The target here was an acyl carrier protein from Paenibacillaceae, one of the small proteins that shuttle growing fatty acyl chains between enzymes.

Target sequence: MPEQWSKEQIEEKVKQLVHEQLRVEPADIRDDADFVDDYGADSLDLTELVISLEDEFSVRVPESEMKRLNSVGAVVGFLAEQQSK

The starting design was an antibody Fv, with a heavy chain (HC) and a light chain (LC), each numbered sequentially from its own first residue.

Starting design: VH: QVQLVQSGAEVKKPGASVKVSCRASGYISDFRAISWVRQAPGQGLEWMGWINPVKGTTDYSQKLQGRVTMTTDTSTNTVYMELRTLQSDDTAVYYCARGFVAIDGIIFAYAMDVWGQGTTVTVSS VL: DVVMTQSPLSLPVTLGQPASISCRSSQSLVHSNGRYLINWFQQGPGQSPRRLIYKASNRASGVPDRFSGSGSGTDFTLKISRVEAEDVGVYYCMQSTQLPLTFGGGTKVEIK

The starting design sat on a helical face of the target that mixes greasy residues (L44, V50, I51, M66) with acidic ones (D42, D45, E48, E54, E63). HC F31 lay at the centre, against T47, V50, I51, E63 and M66, while HC F100 covered L44, T47, E48 and I51. HC I103 rested on M66. Around them ran polar contacts: HC S29 hydrogen-bonded to E54, HC D30 to the backbone of E63, HC D104 to S43 and LC N33 to D42. Salt bridges joined HC R32 to D55, HC K55 to E63, LC R35 to D45 and LC K55 to E48. Both the structures and the verdicts on binding came from a computational model judging predicted interfaces; nothing was measured.

The first mutant was HC I103->E / LC L37->P / LC N58->D. Its interface with the target was predicted to bind worse, so the starting design remained the incumbent. HC I103 had rested on M66, while LC L37 and LC N58 made only marginal contact with L44 and R23. The model could not place the mutant confidently, so its new contacts are unknown. A plausible reason is that a charged glutamate suits greasy M66 poorly, though the three changes came together.

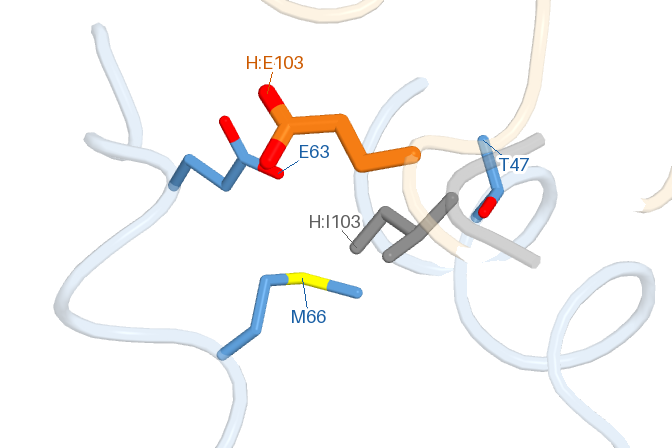
HC I103->E laid onto the earlier design's pose, with the old side chain in gray, the new one in orange and target residues T47, E63 and M66 in blue. These views use one predicted model apiece and draw its polar contacts as dashes; the text counts only contacts that most of the models share.

Next came HC F31->L / HC F100->Y. Had it gone ahead, the incumbent would only have been matched as a predicted binder, so it stayed. L31 kept V50 and M66 but lost T47, I51 and E63. Y100 held T47, E48 and I51, gave up L44 and gained a hydrogen bond to E48. That new polar contact may have offset the lost packing.

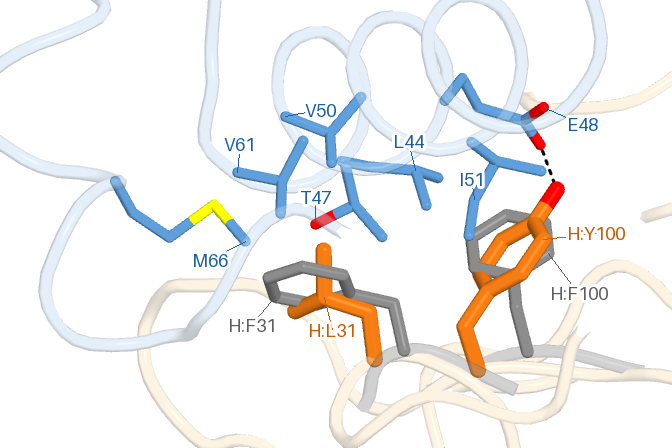
HC F31->L and HC F100->Y, with target residues L44, T47, E48, V50, I51, V61 and M66.

The following mutant was HC R32->Y / HC Y110->H. Predicted binding rose, and this became the incumbent. On its face the swap looked costly: R32 had bridged to D55 and lain against I51, whereas Y32 made no steady contact, and H110 only grazed I51. HC F31 also let go of I51, and HC F100 of L44 and E48. The light chain, however, gained: LC H31 settled on L44, and LC N33 hydrogen-bonded to D45 and, through its own backbone, to R23. Those gains may account for the improvement, but the contacts do not settle it.

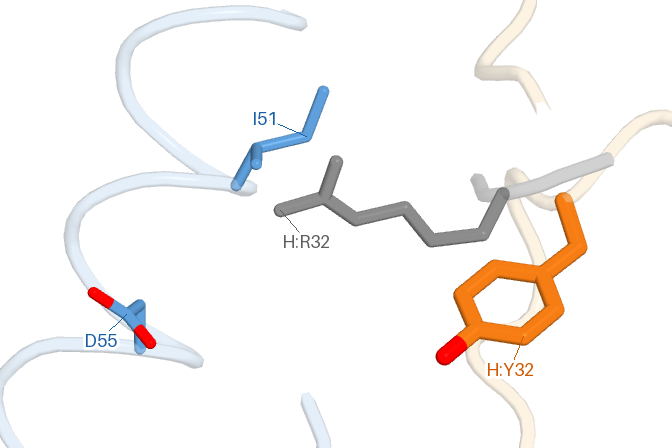
HC R32->Y, with target residues I51 and D55.

HC F100->L / HC A102->L / HC A109->G was then built on that design. Its interface was predicted to bind far worse, and the incumbent was kept. Beforehand, F100 lay on I51, A102 on S43, and A109 lightly met L44, T47, E48 and I51. No reliable pose emerged for the mutant, so the contacts cannot say which change did the harm.

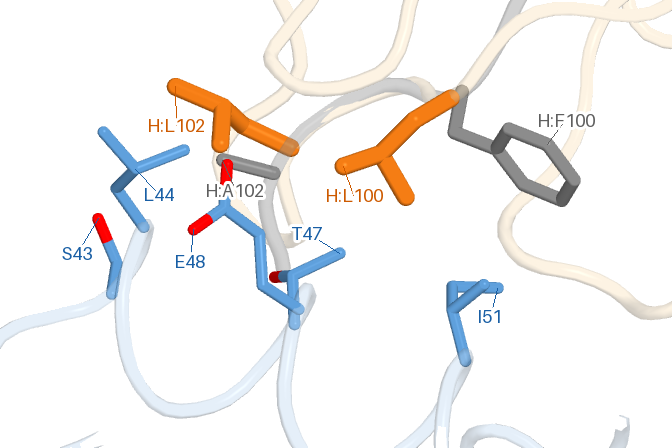
HC A102->L and HC F100->L, with target residues S43, L44, T47, E48 and I51.

HC A102->L returned in different company, as HC A102->L / LC H31->Y. With this mutant the incumbent was outperformed as a predicted binder, and it was replaced. L102 kept S43 and reached L44 and T47 as well. LC H31 had hydrogen-bonded to D42 and rested on L44; Y31 lay against both and hydrogen-bonded to the backbone of L44. LC R35 gained a salt bridge with D42 and contact with L44 but lost its bridge to E48, and LC N33 lost its bonds to R23 and D45. The likely benefit was more nonpolar surface over L44, supplied by both changes.

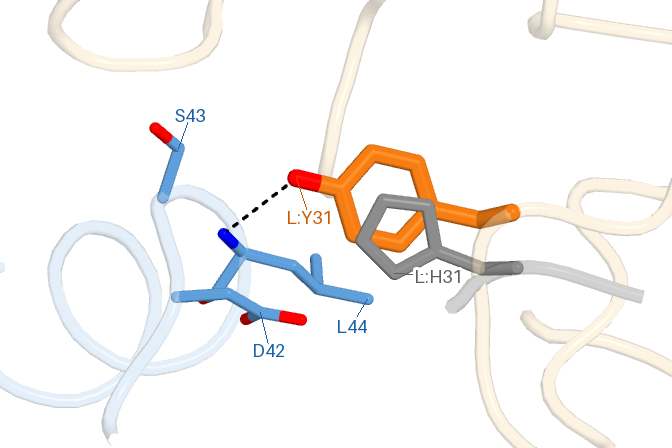
LC H31->Y, with target residues D42, S43 and L44.

Next was HC I103->L / HC H110->Y / LC Y31->Q. Predicted binding dropped sharply, and the incumbent held. By now I103 covered L46, T47 and M66, and its backbone hydrogen-bonded to T47. H110 hydrogen-bonded to E48 and lay on E48 and I51, while Y31 held D42 and L44. The mutant had no trustworthy pose. Glutamine lacks the aromatic ring that had covered L44, which may have contributed, but the changes cannot be separated.

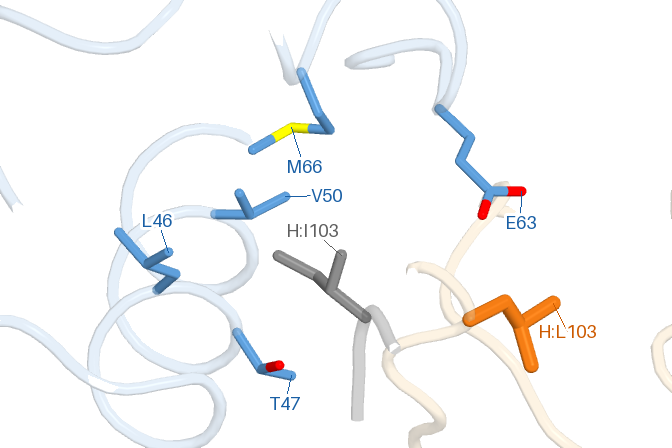
HC I103->L laid onto the earlier design's pose, with target residues L46, T47, V50, E63 and M66.

The light chain alone was altered in LC Y31->H / LC L37->W / LC K55->P. This interface was predicted to bind worse, and the incumbent stayed. W37 did settle on L44, where L37 had made only slight contact. But H31 held nothing steadily, LC S32 lost its hydrogen bond to D42, and P55 lost K55's contact and salt bridge with E48. Uncharged proline cannot replace that bridge, a likely part of the loss.

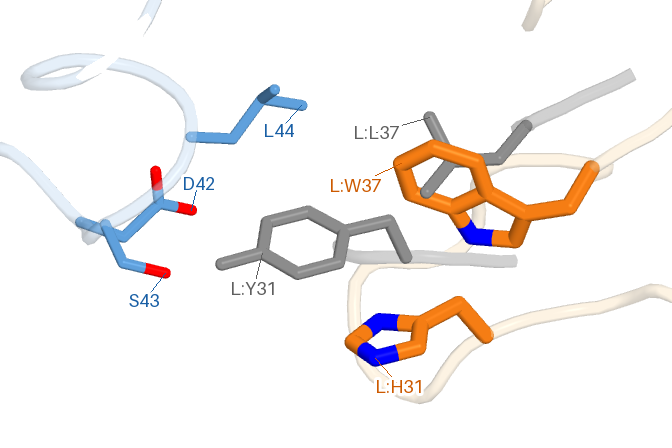
LC Y31->H and LC L37->W, with target residues D42, S43 and L44.

For HC S29->H / HC I103->N, the incumbent remained the better predicted binder and was retained. H29 kept the hydrogen bond to E54 and added packing there, but N103 lost L46, T47 and M66 altogether. The pose shifted: HC F31 and HC F100 gained T47, and HC R98 bridged to D55, while HC Y27 lost E54 and HC D30 lost both its salt bridge with R60 and its bond to the backbone of E63. Polar asparagine is probably a poor match for greasy L46 and M66.

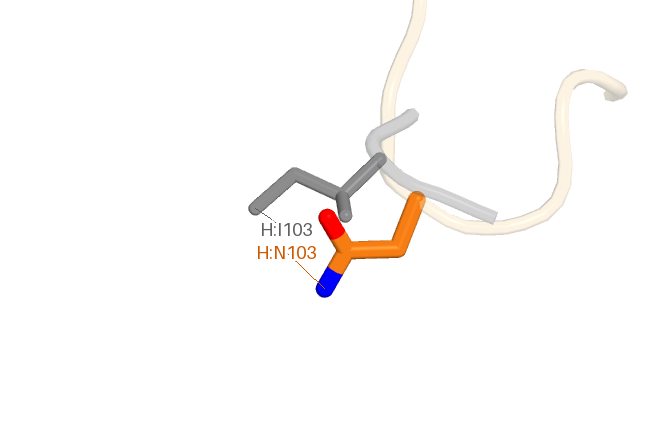
HC I103->N, with the old binder laid onto the new pose and no target residue close enough to be drawn.

HC S29->N / HC F31->I / LC Y31->S followed. Predicted binding fell a long way, leaving the incumbent in place. S29 had bonded to E54, F31 had covered V50, E63 and M66, and Y31 had held D42 and L44. No dependable pose was found. Two aromatic rings were removed at once, which may have stripped away useful packing, but no single change can be blamed.

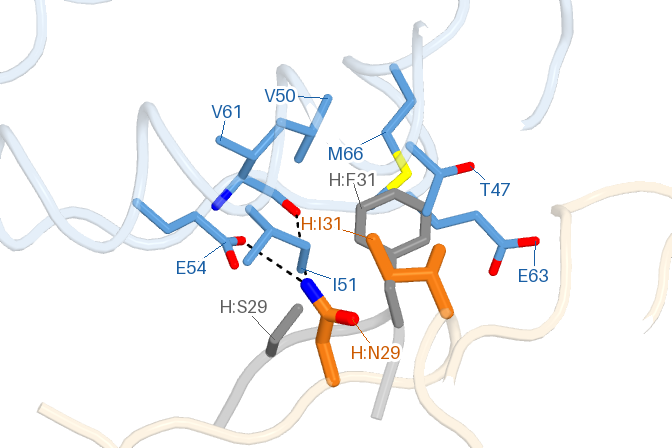
HC F31->I and HC S29->N, with target residues T47, V50, I51, E54, V61, E63 and M66.

The next mutant was HC S29->R / HC F31->D / LC R35->K. Its interface was predicted to bind far worse, so the incumbent survived. R29 looked attractive by itself, with a salt bridge to E54 and a hydrogen bond to the backbone of V61. D31, however, held nothing, and K35 kept D42 but lost D45 and L44. In the shifted pose HC D30 lost R60 and E63, and HC K55 lost its bridge to E63; new contacts from HC Y32 to I51, HC R98 to D55 and HC F100 to L44 did not compensate. A charged aspartate was probably ill suited to the greasy spot F31 had filled.

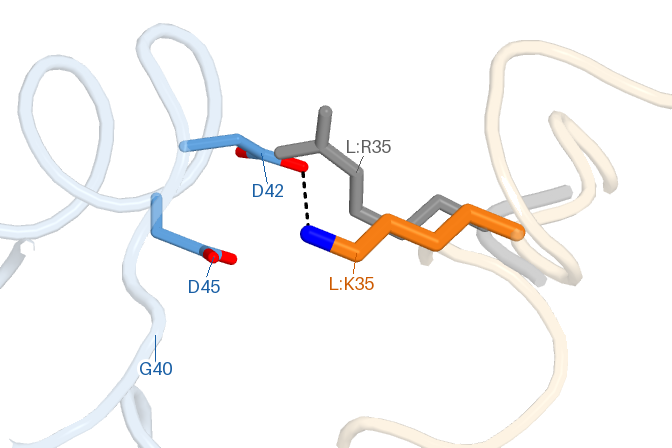
LC R35->K, with the old binder laid onto the new pose and target residues G40, D42 and D45.

Then came HC Y27->F / HC F100->L / LC N33->R. The incumbent was outperformed as a predicted binder and gave way to this design. F27 kept E54 and added V59 and R60. L100 kept I51 and added T47. N33 had held nothing steadily, whereas R33 bridged to both D42 and D45, despite sitting near the like-charged R23. HC F31 also gained V61 and HC Y32 gained I51, while HC A109 lost T47. Positive charge beside two aspartates probably helped, though the credit is shared.

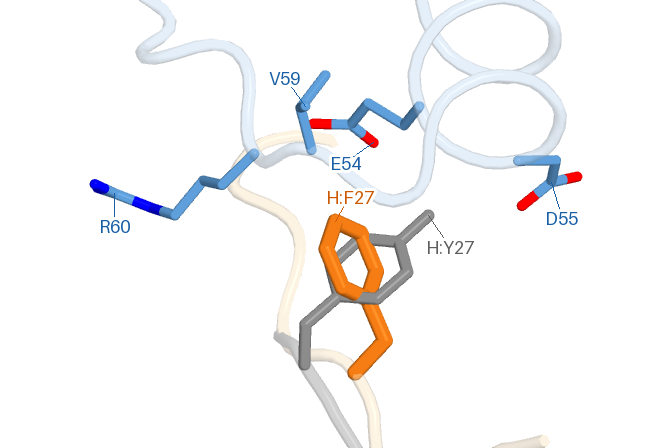
HC Y27->F, with target residues E54, D55, V59 and R60.

HC A111->G / LC V30->L / LC I38->L was built next. Predicted binding rose again, and this became the incumbent. None of these residues held the target steadily before or after, so the contacts do not explain the gain. Any benefit was presumably indirect.

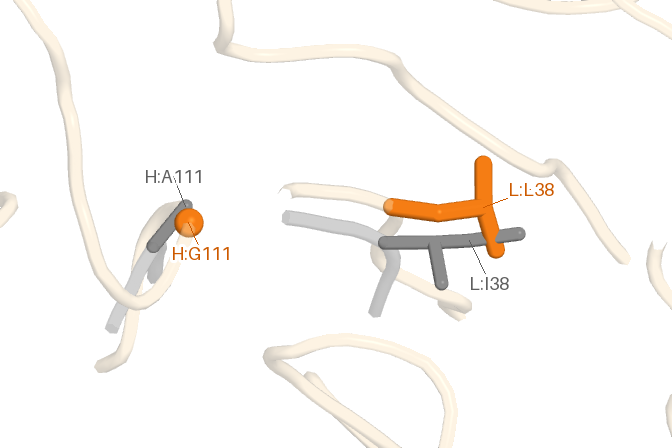
HC A111->G and LC I38->L, with no target residue close enough to be drawn.

In HC Y32->D / HC I103->V / LC R35->K, the interface was predicted to bind far worse, and the incumbent was kept. Y32 had only brushed I51, and D32 held nothing. V103 kept its backbone hydrogen bond to T47 but lost its packing on L46, T47 and M66. K35 preserved the bridges to D42 and D45 but not the contact with L44. HC F31 let go of E54 and V61. Valine is smaller than isoleucine, which may explain the lost packing.

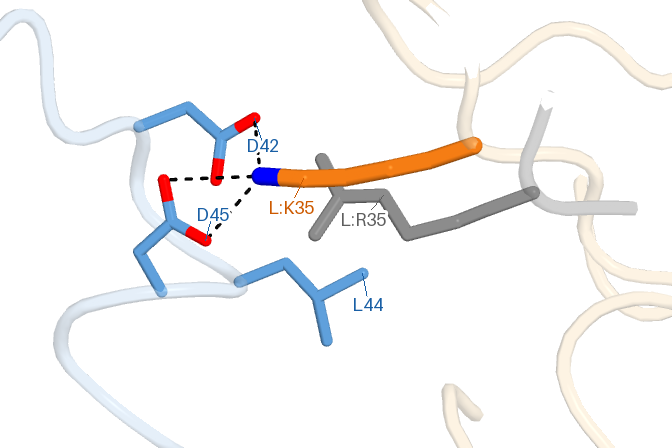
LC R35->K, with target residues D42, L44 and D45.

With HC F27->Y / HC D30->E, the incumbent was still the better predicted binder, and it stayed. Y27 retained only a faint touch on R60, losing E54 and V59. D30 had bridged to R60, lain on P62 and E63, and bonded to the backbone of E63. E30 kept all of that except the bridge, and now sat near E63 with the same negative charge, a likely source of strain.

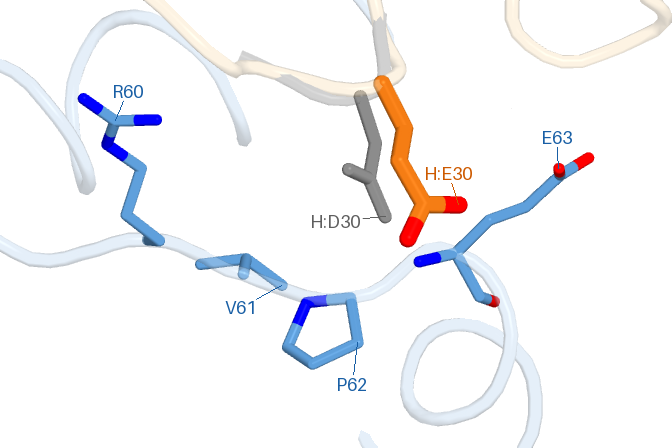
HC D30->E, with target residues R60, V61, P62 and E63.

HC D30->A / LC Y31->R came after. Predicted binding dropped heavily, and the incumbent was unchanged. A30 held nothing, and R31 exchanged its place on L44 for a hydrogen bond to S43. HC F27 lost V59 and HC L102 lost S43. Alanine has no charge with which to answer R60, probably one part of the damage.

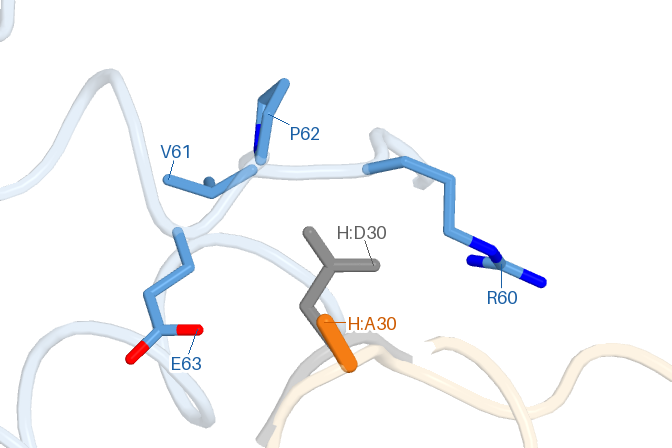
HC D30->A, with target residues R60, V61, P62 and E63.

HC S29->N / HC D104->E / LC R33->I was also tried. This interface was predicted to bind far worse, and the incumbent stood. S29 had bonded to E54, D104 to S43, and R33 had bridged to D42 and D45. The model gave no confident placement. Isoleucine carries no charge to pair with the aspartates, a probable but unisolated cause.

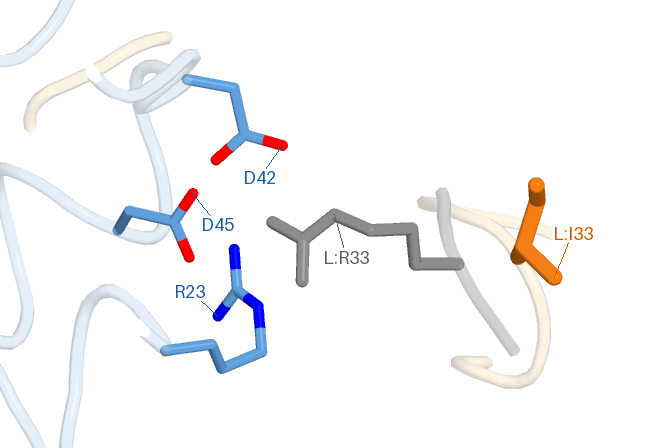
LC R33->I laid onto the earlier design's pose, with target residues R23, D42 and D45.

The overall best was therefore the design that carried HC A111->G / LC V30->L / LC I38->L on top of the earlier accepted changes. It was predicted to bind far better than the starting design.

Final design: VH: QVQLVQSGAEVKKPGASVKVSCRASGFISDFYAISWVRQAPGQGLEWMGWINPVKGTTDYSQKLQGRVTMTTDTSTNTVYMELRTLQSDDTAVYYCARGLVLIDGIIFAHGMDVWGQGTTVTVSS VL: DVVMTQSPLSLPVTLGQPASISCRSSQSLLYSRGRYLLNWFQQGPGQSPRRLIYKASNRASGVPDRFSGSGSGTDFTLKISRVEAEDVGVYYCMQSTQLPLTFGGGTKVEIK

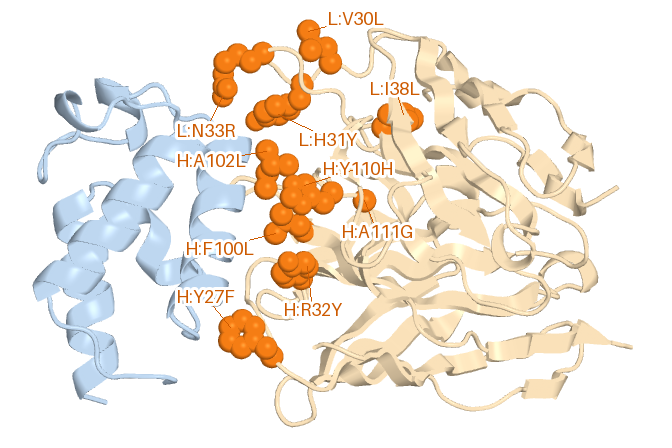
The whole final complex, with the target in pale blue, the binder in pale orange and the side chains that differ from the start as orange spheres.

What does this target want from a binder? Every mutant carried more than one change, so these lessons are what the predictions favor, not isolated effects. The greasy patch favors nonpolar side chains. HC I103, over L46, T47 and M66, was best left as isoleucine: glutamate, leucine, asparagine and valine all appeared in losing mutants. HC F31, over V50, V61 and M66, favors an aromatic ring; leucine was tolerated alongside HC F100->Y, but isoleucine and aspartate featured in heavy losses. Leucine at HC 100 and HC 102 failed when the two were introduced together with HC A109->G, yet each was later accepted in other company. At LC 31, tyrosine over L44 outlasted histidine, glutamine, serine and arginine.

The acidic rim favors positive charge: LC R33 and LC R35 facing D42 and D45, LC K55 facing E48, and HC K55 facing E63. Lysine at LC 35 kept some bridges but lost L44, and both mutants containing it fared far worse. Around R60 the preference reverses. HC D30 is the side chain to keep there, since glutamate and alanine both came with losses, and HC F27 beside it was favored over tyrosine. HC S29, bonded to E54, is also best left alone, because even replacements that added contacts there sat in losing mutants. Above all, avoid putting acidic or polar residues into the greasy centre, removing positive charge from the acidic rim, or judging a change by one new contact while the rest of the interface slips.